# Fitting a minibinder to a DUF5618 protein

The surface covered by the binder combines helices and loops, with exposed leucines and aromatic rings lying among charged side chains, several of them acidic. It belongs to a DUF5618 domain-containing protein from Bacteroidota, and the sequence here may be just one domain of that protein.

Target: MKTKKQKENPWQYIDNAKQTLKTKAIKHGEFYTYPKYVKTAGHQAWTGVLLALDELMKYKGIVIKGRKDIDDYRNFVAKQNKKILDYLNSAYNYLHLLMGYDGDLDTNTAKRGLELAEHIIHWVEKQLPENYFHQKN

Starting binder, 92 residues: DSEDLFFRLLNLYKWVKKMEKMAKKLGISKKIQDKVKKLLKEVGELIVELLKDGDDEDEIKKIDDDREKARKQRFELLEEIFKEEEEKEKKQ

Predicted structure:
Amino acid sequence: MKTKKQKENPWQYIDNAKQTLKTKAIKHGEFYTYPKYVKTAGHQAWTGVLLALDELMKYKGIVIKGRKDIDDYRNFVAKQNKKILDYLNSAYNYLHLLMGYDGDLDTNTAKRGLELAEHIIHWVEKQLPENYFHQKN
Amino acid sequence: DSEDLFFRLLNLYKWVKKMEKMAKKLGISKKIQDKVKKLLKEVGELIVELLKDGDDEDEIKKIDDDREKARKQRFELLEEIFKEEEEKEKKQ
């Protein structure tokens, strides 16, 4: 009677963003060629960050009514770790604004955004039970 | 808001500056290099305007509209650079 515990995996969103950049955004030197796919990758990675934070909030019993905005995530993170708040603000800038909205073609923008996302998700994992996001059948 | 706009303008400026450096390195025509320099100046002026008037909502909206126009022009200029680079490779 053991039920597989299925959680949305923030790392899958990060992997999807990397795959989108690699296979669809197409590099030409220091720039991607297609802003559409940079935007897609930015949205994918940003969703992964928010999903990780949502799961941590749930685990800690924190409920915010309605749709959360960036300030809700900032306030939550600020109470936990000021260094991670800096990472969150930077990830918002790189993943959400520059990539997601603007389709910024500079490959360093995506590199920085993804590194920040990974730092935040790792920080979340350290506060959750072992293998929380990597649970399998 | 004005903080998001400021960050996006700073990034646009850095991006256009990077495009200027690339155009010089690739030997892109003076015509296109001059367009990139003009765009860089325009973005710099938007940053100055935001620093002066960043608490006036009507001015913030005008600056953001101009930023969006500059962002689109950036994409168009990058395409022109790639087309010129491609044409030079065919002649080699």

All structures and binding effects described here are computed, and none is measured. The binder meets the target with its helices 1 and 3. Every substitution is in the binder, and each trial is compared with the reference, the best design so far, which at first is the starting design.

## Trial 1

Problem: What does p.Asp1Gly do at the binder's N-terminus?

Solution: It is predicted to be neutral. Neither residue touches the target steadily, so the lost charge probably matters little. The reference stays.

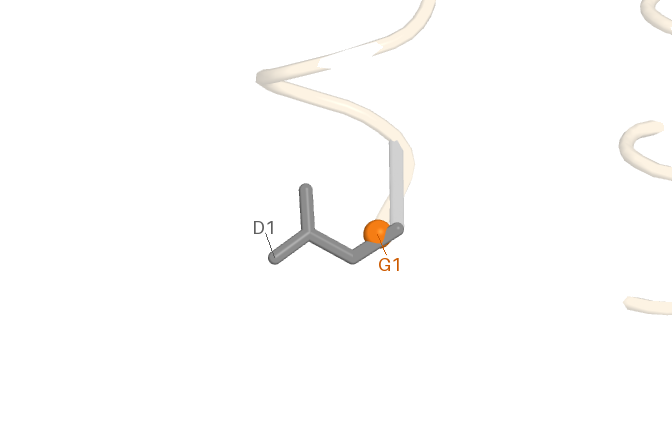
The p.Asp1Gly site has no target residue near enough to draw; close-ups show old side chains in gray, new ones in orange and target residues in blue. Here and below, any dashes link polar atoms that lie close in one sampled model; the text counts only contacts that most of the models share.

## Trial 2

Problem: How does helix 1 take p.Phe7Ile, p.Arg8Glu, p.Lys18Met and p.Met22Leu together?

Solution: The variant is predicted to bind worse and is dropped. In the reference, Phe7 rests on target Asn93 and Leu98, and Met22 on target Phe31. Arg8 forms a salt bridge with target Asp102, as Lys18 does with target Glu30 and Asp106. Removing two positive charges opposite acids is a plausible cause, but the variant has no reliable pose and no substitution is isolated.

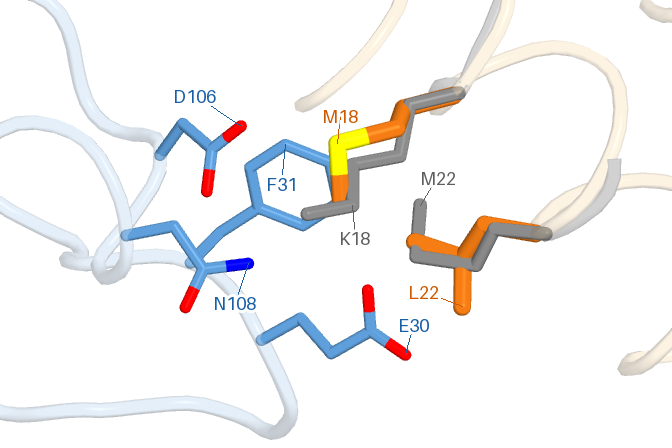
Here p.Lys18Met and p.Met22Leu are laid onto the earlier pose, near target Glu30, Phe31 and Asp106.

## Trial 3

Problem: What follows from p.Glu85Gln in helix 3?

Solution: The prediction is essentially unchanged, and so is the reference. Glu85 hydrogen-bonds to target His28, whereas Gln85 has no steady partner, which suggests that this bond contributes little.

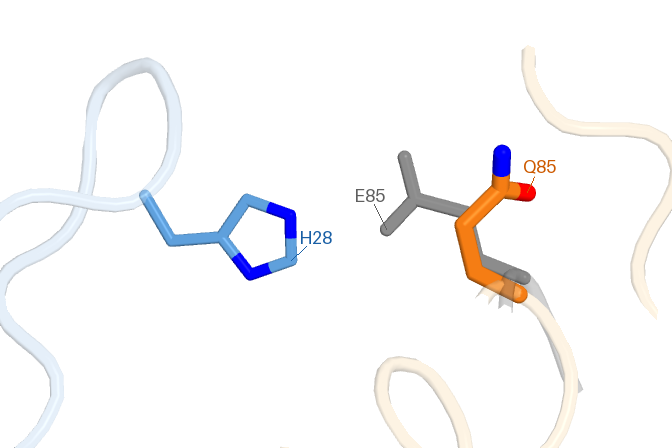
The p.Glu85Gln site is shown with target His28.

## Trial 4

Problem: What is the effect of p.Phe7Asn alone, in helix 1?

Solution: It brings a predicted loss and is not kept. The ring lies against target Asn93 and Leu98, while the asparagine variant cannot be placed with confidence. A small polar amide is probably a poor cover for that leucine.

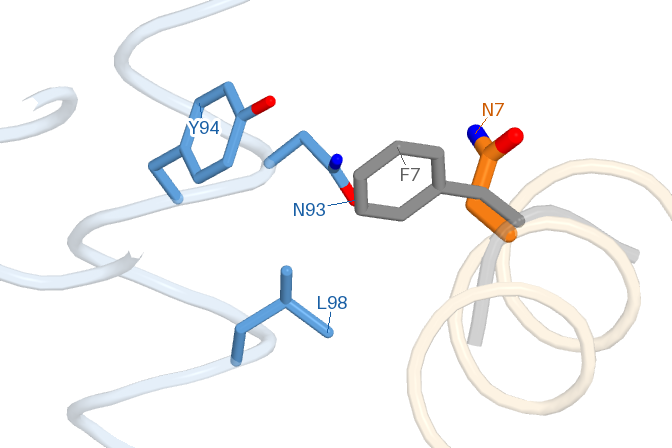
Target Asn93, Tyr94 and Leu98 are drawn around p.Phe7Asn.

## Trial 5

Problem: How do p.Lys18Met in helix 1 and p.Phe75Met in helix 3 fare as a pair?

Solution: They come out behind in the prediction, and the reference holds. Methionine cannot make Lys18's salt bridges to target Glu30 and Asp106, and it lacks the flat ring that Phe75 sets against target Pro35 and Leu105. Either change could be responsible, and the new pose is too uncertain to tell.

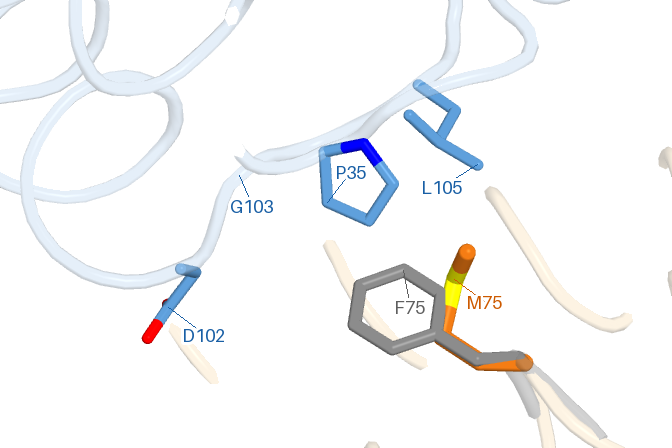
Laid onto the earlier pose, p.Phe75Met appears with target Pro35, Gly103 and Leu105.

## Trial 6

Problem: What happens with p.Arg71Tyr in helix 3?

Solution: The score is about level, so Arg71 stays. Tyrosine still presses against target Asp102 but loses the hydrogen bond to its backbone. Two like-charge pairings also disappear: Arg71 near target Lys39, and binder Glu68 near target Asp102. These effects may cancel.

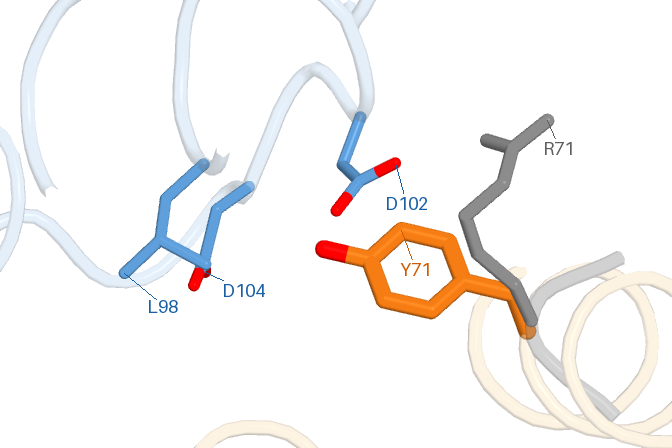
The p.Arg71Tyr site is shown beside target Leu98, Asp102 and Asp104.

## Trial 7

Problem: What comes of p.Arg8Asp in helix 1 with p.Arg74Ile, p.Phe82Ala and p.Glu85Gln in helix 3?

Solution: The set is predicted to be deleterious and is discarded. No dependable pose emerges. Asp8 would put an acid where arginine pairs with target Asp102, and Ala82 removes the ring lying on target His28. Arg74 only grazes the target, and p.Glu85Gln alone is neutral. Charge repulsion is a reasonable suspect, though unproven.

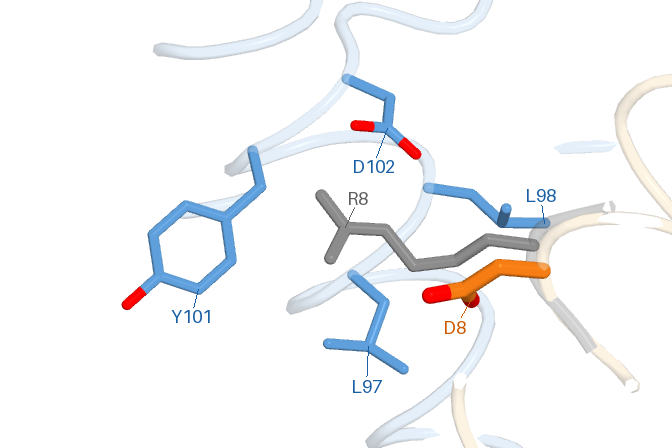
Here p.Arg8Asp is laid onto the earlier pose, near target Leu97 and Asp102.

## Trial 8

Problem: What does p.Arg74Ser do by itself in helix 3?

Solution: It gives a large predicted gain and becomes the reference. Arg74 only brushes target Asp102 and Asp104, Ser74 has no steady contact, and binder Trp15 loses its hydrogen bond to target Asp104. These contacts do not explain the gain. Perhaps the long side chain crowds neighbours at the interface.

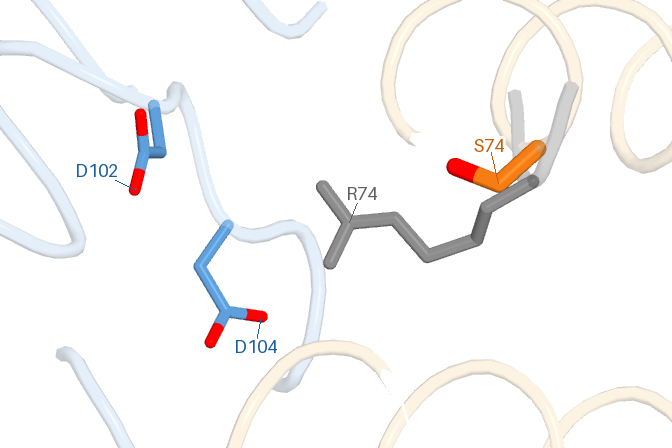
Target Asp102 and Asp104 are drawn near p.Arg74Ser.

## Trial 9

Problem: How does helix 1 respond to p.Phe7Pro with p.Arg8Phe?

Solution: The variant is far inferior by the score and is set aside. It gives up both the ring on target Asn93 and Leu98 and the salt bridge to target Asp102, and its placement is unclear. Proline, lacking a backbone NH, may also disturb the helix.

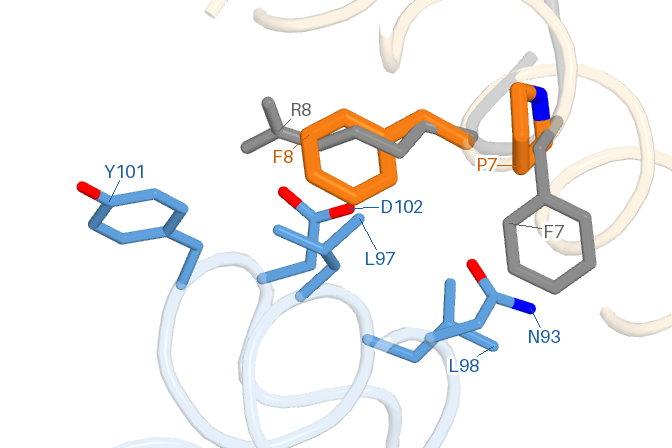
The p.Phe7Pro and p.Arg8Phe sites appear with target Asn93, Leu97, Leu98 and Asp102.

## Trial 10

Problem: What does the charge reversal p.Glu89Lys do near the end of helix 3?

Solution: Predicted binding is about the same, leaving the reference in place. Neither side chain holds a contact with the target. Elsewhere, binder Lys18 settles against target Glu30 and binder Trp15 leaves target Asp106, with no evident net effect.

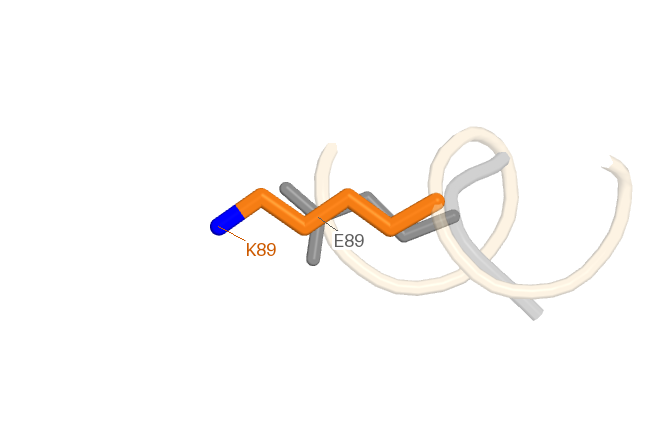
The p.Glu89Lys site is shown, with no target residue close enough to draw.

## Trial 11

Problem: What results from p.Asn11Ala in helix 1 plus p.Phe82Leu in helix 3?

Solution: The pair is predicted to bind better and is carried forward. Ala11 keeps the contact with target Leu98 but gives up asparagine's hydrogen bond to target Asp104. Leu82 keeps target His28 and adds target Thr33. Alanine suits both a helix and a nonpolar neighbour, and leucine may fit the loop better, but neither can be credited separately.

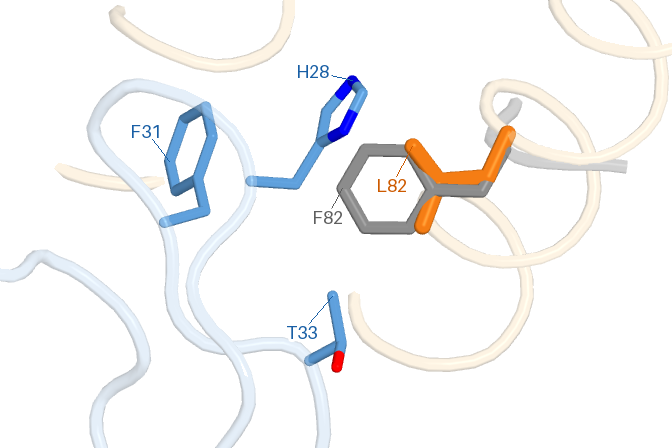
The p.Phe82Leu site is shown with target His28, Phe31 and Thr33.

## Trial 12

Problem: How does p.Glu85Met fare in helix 3?

Solution: It is predicted to be neutral and is not adopted. The hydrogen bond to target His28 gives way to a glancing touch. As with glutamine, losing that bond seems to cost little.

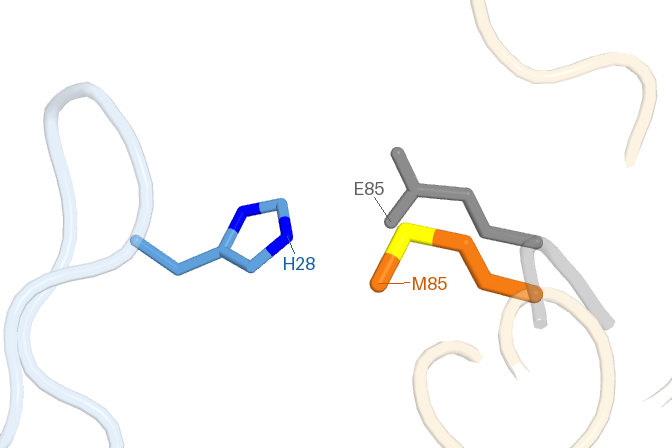
Target His28 is drawn beside p.Glu85Met.

## Trial 13

Problem: What happens when p.Ala11Asp in helix 1 joins p.Arg67Phe, p.Leu82Pro and p.Glu85Asp in helix 3?

Solution: A large predicted loss follows, and the reference stands. The pose is unresolved, so the causes are inferred. Asp11 brings a charge to target Leu98, Phe67 cannot replace arginine's salt bridge to target Asp102, and Pro82 may bend the helix beside target His28 and Thr33. Asp85 shortens the side chain that bonds to that histidine. The blame cannot be apportioned.

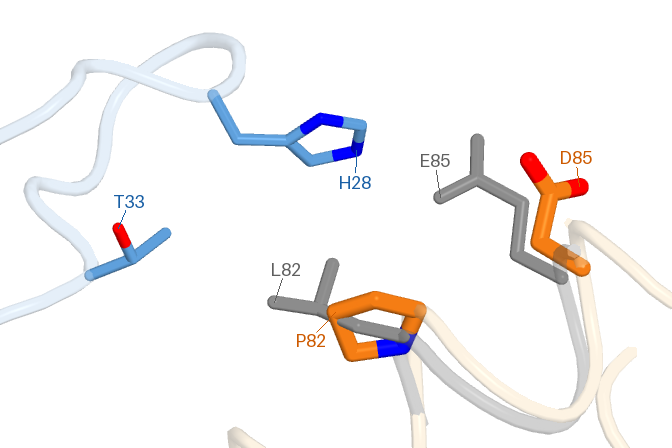
Here p.Leu82Pro and p.Glu85Asp are laid onto the earlier pose, near target His28 and Thr33.

## Trial 14

Problem: What does p.Arg8Asn do alone in helix 1?

Solution: It comes out far behind in the prediction and is rejected. Arg8 lies along target Leu97 and pairs with target Asp102. Asparagine, short and uncharged, probably manages neither, and no convincing pose is found.

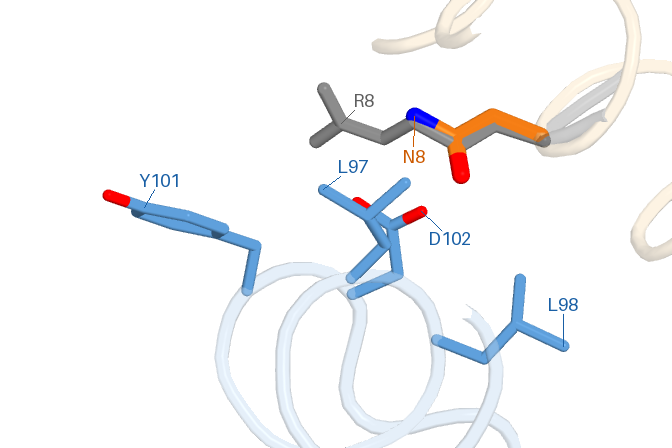
The p.Arg8Asn site appears with target Leu97, Tyr101 and Asp102.

## Trial 15

Problem: And what about p.Arg8Lys at the same position?

Solution: This variant is predicted to bind far worse, so Arg8 stays. Lysine keeps the charge, yet the pose again becomes uncertain. The contacts with target Leu97 and Asp102 seem to need arginine's reach and its flat guanidinium group, which can donate several hydrogen bonds.

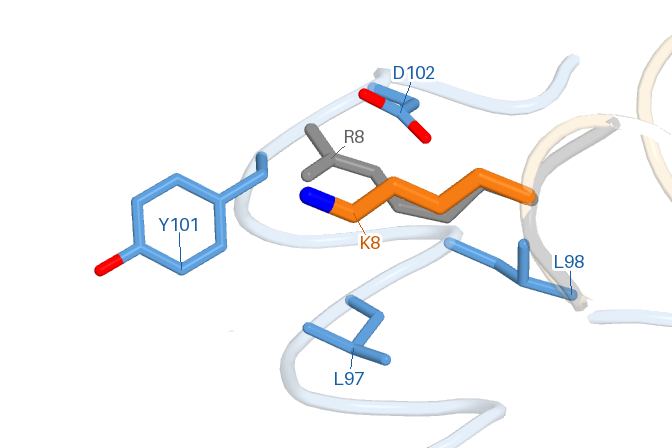
Target Leu97, Tyr101 and Asp102 are drawn around p.Arg8Lys.

## Trial 16

Problem: What is the effect of p.Leu82Val in helix 3?

Solution: The two designs are about even by the score, and Leu82 remains. Valine trades target His28 and Thr33 for target Phe31, which binder Leu78 now also touches. Binder Lys18 leaves that ring and gains a salt bridge to target Glu30. This loop apparently accepts more than one packing arrangement.

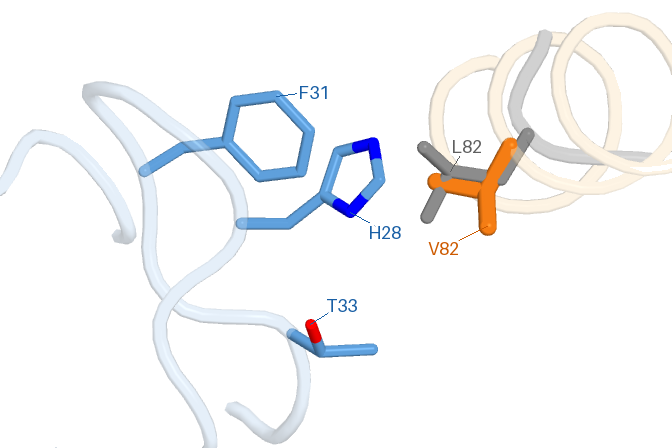
The p.Leu82Val site is shown with target His28, Phe31 and Thr33.

## Trial 17

Problem: What does p.Asp4Glu do early in helix 1?

Solution: There is no clear predicted change, so Asp4 is retained. Both acids hydrogen-bond to target Tyr92 and touch target Leu97. The longer glutamate also leans on the tyrosine, to no apparent advantage.

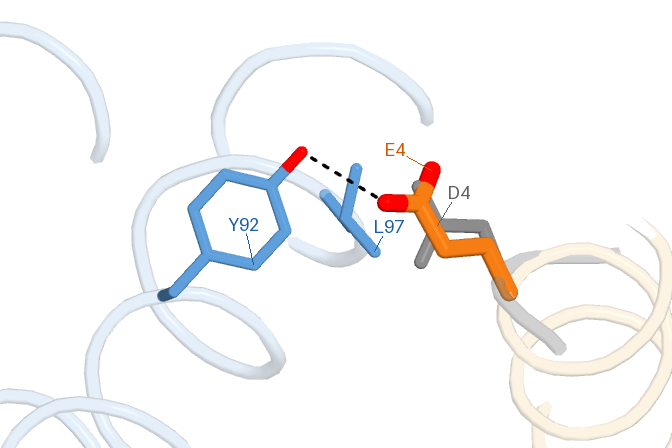
Target Tyr92 and Leu97 are drawn with p.Asp4Glu.

## Trial 18

Problem: How does p.Trp15Gln fare in the middle of helix 1?

Solution: It is predicted to be beneficial and becomes the reference. Tryptophan rests on target Phe31 and Leu105, whereas glutamine hydrogen-bonds to the backbone of that leucine. Binder Met19 and Leu78 gain contact with target Phe31. The slimmer amide may satisfy an exposed backbone group while letting its neighbours close in.

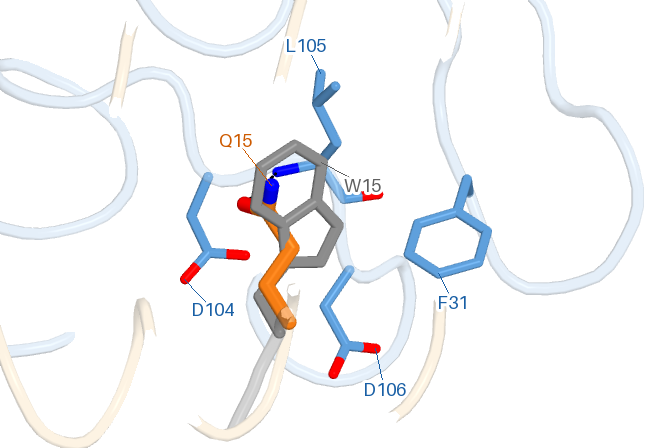
The p.Trp15Gln site appears with target Phe31, Asp104, Leu105 and Asp106.

## Trial 19

Problem: What comes of p.Met19Ala in helix 1 with p.Asp58Ala, p.Ser74Thr and p.Leu78Ile in helix 3?

Solution: The set comes out ahead in the prediction and is kept. Ala19 still touches target Phe31, Ile78 still touches target Phe31 and Leu105, and positions 58 and 74 remain without steady contacts. Binder Gln15, Lys18 and Phe75 gain packing on target Asp104, Glu30 and Gly103, respectively. This suggests a snugger fit, though no single substitution can claim it.

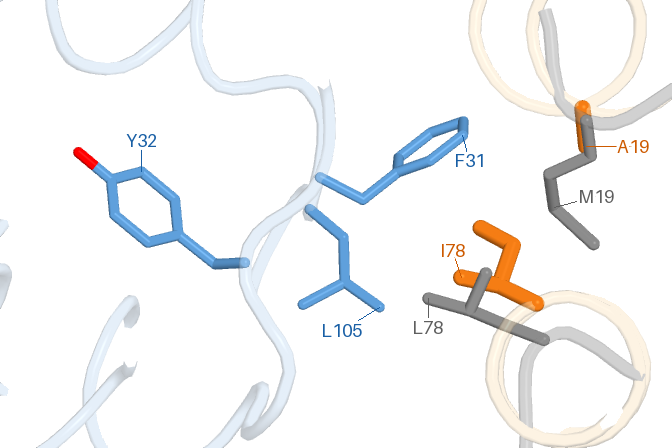
The p.Met19Ala and p.Leu78Ile sites are shown with target Phe31, Tyr32 and Leu105.

## What the predictions favor

The design from trial 19 is the best overall. It is predicted to bind far better than the start, with a confidently modelled interface, and it carries p.Asn11Ala, p.Trp15Gln, p.Met19Ala, p.Asp58Ala, p.Arg74Thr, p.Leu78Ile and p.Phe82Leu.

Final design: DSEDLFFRLLALYKQVKKAEKMAKKLGISKKIQDKVKKLLKEVGELIVELLKDGDDEAEIKKIDDDREKARKQTFELIEEILKEEEEKEKKQ

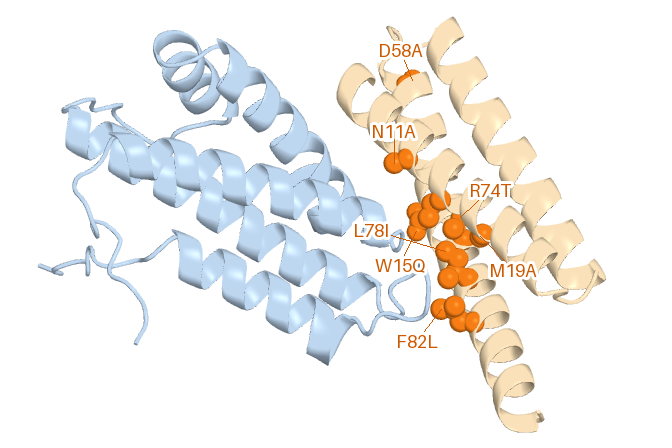
The whole final complex shows the target in pale blue, the binder in pale orange and the side chains that differ from the start as orange spheres.

The predictions most clearly favor arginine at binder position 8, paired with target Asp102, and they prefer phenylalanine at 7, against target Asn93, to a small polar residue. Binder Arg67 and Lys18 supply further salt bridges to the target's acids, and Phe75 covers target Pro35 and Leu105, although none of these three is tested alone.

Elsewhere, less bulk is favored: glutamine at binder position 15, bonding to the backbone of target Leu105, and a small residue at 74. Nonpolar side chains at binder positions 11, 19, 22, 78 and 82 meet target Leu98, Phe31, Leu105 and His28. Binder positions 1, 4, 71, 85 and 89 tolerate the changes tried.

The predictions argue against replacing binder Arg8, even with lysine, and against a long arginine at 74. On the weaker evidence of combined substitutions, they also argue against prolines in the contacting helices and new acids facing the acidic patch around target Asp102.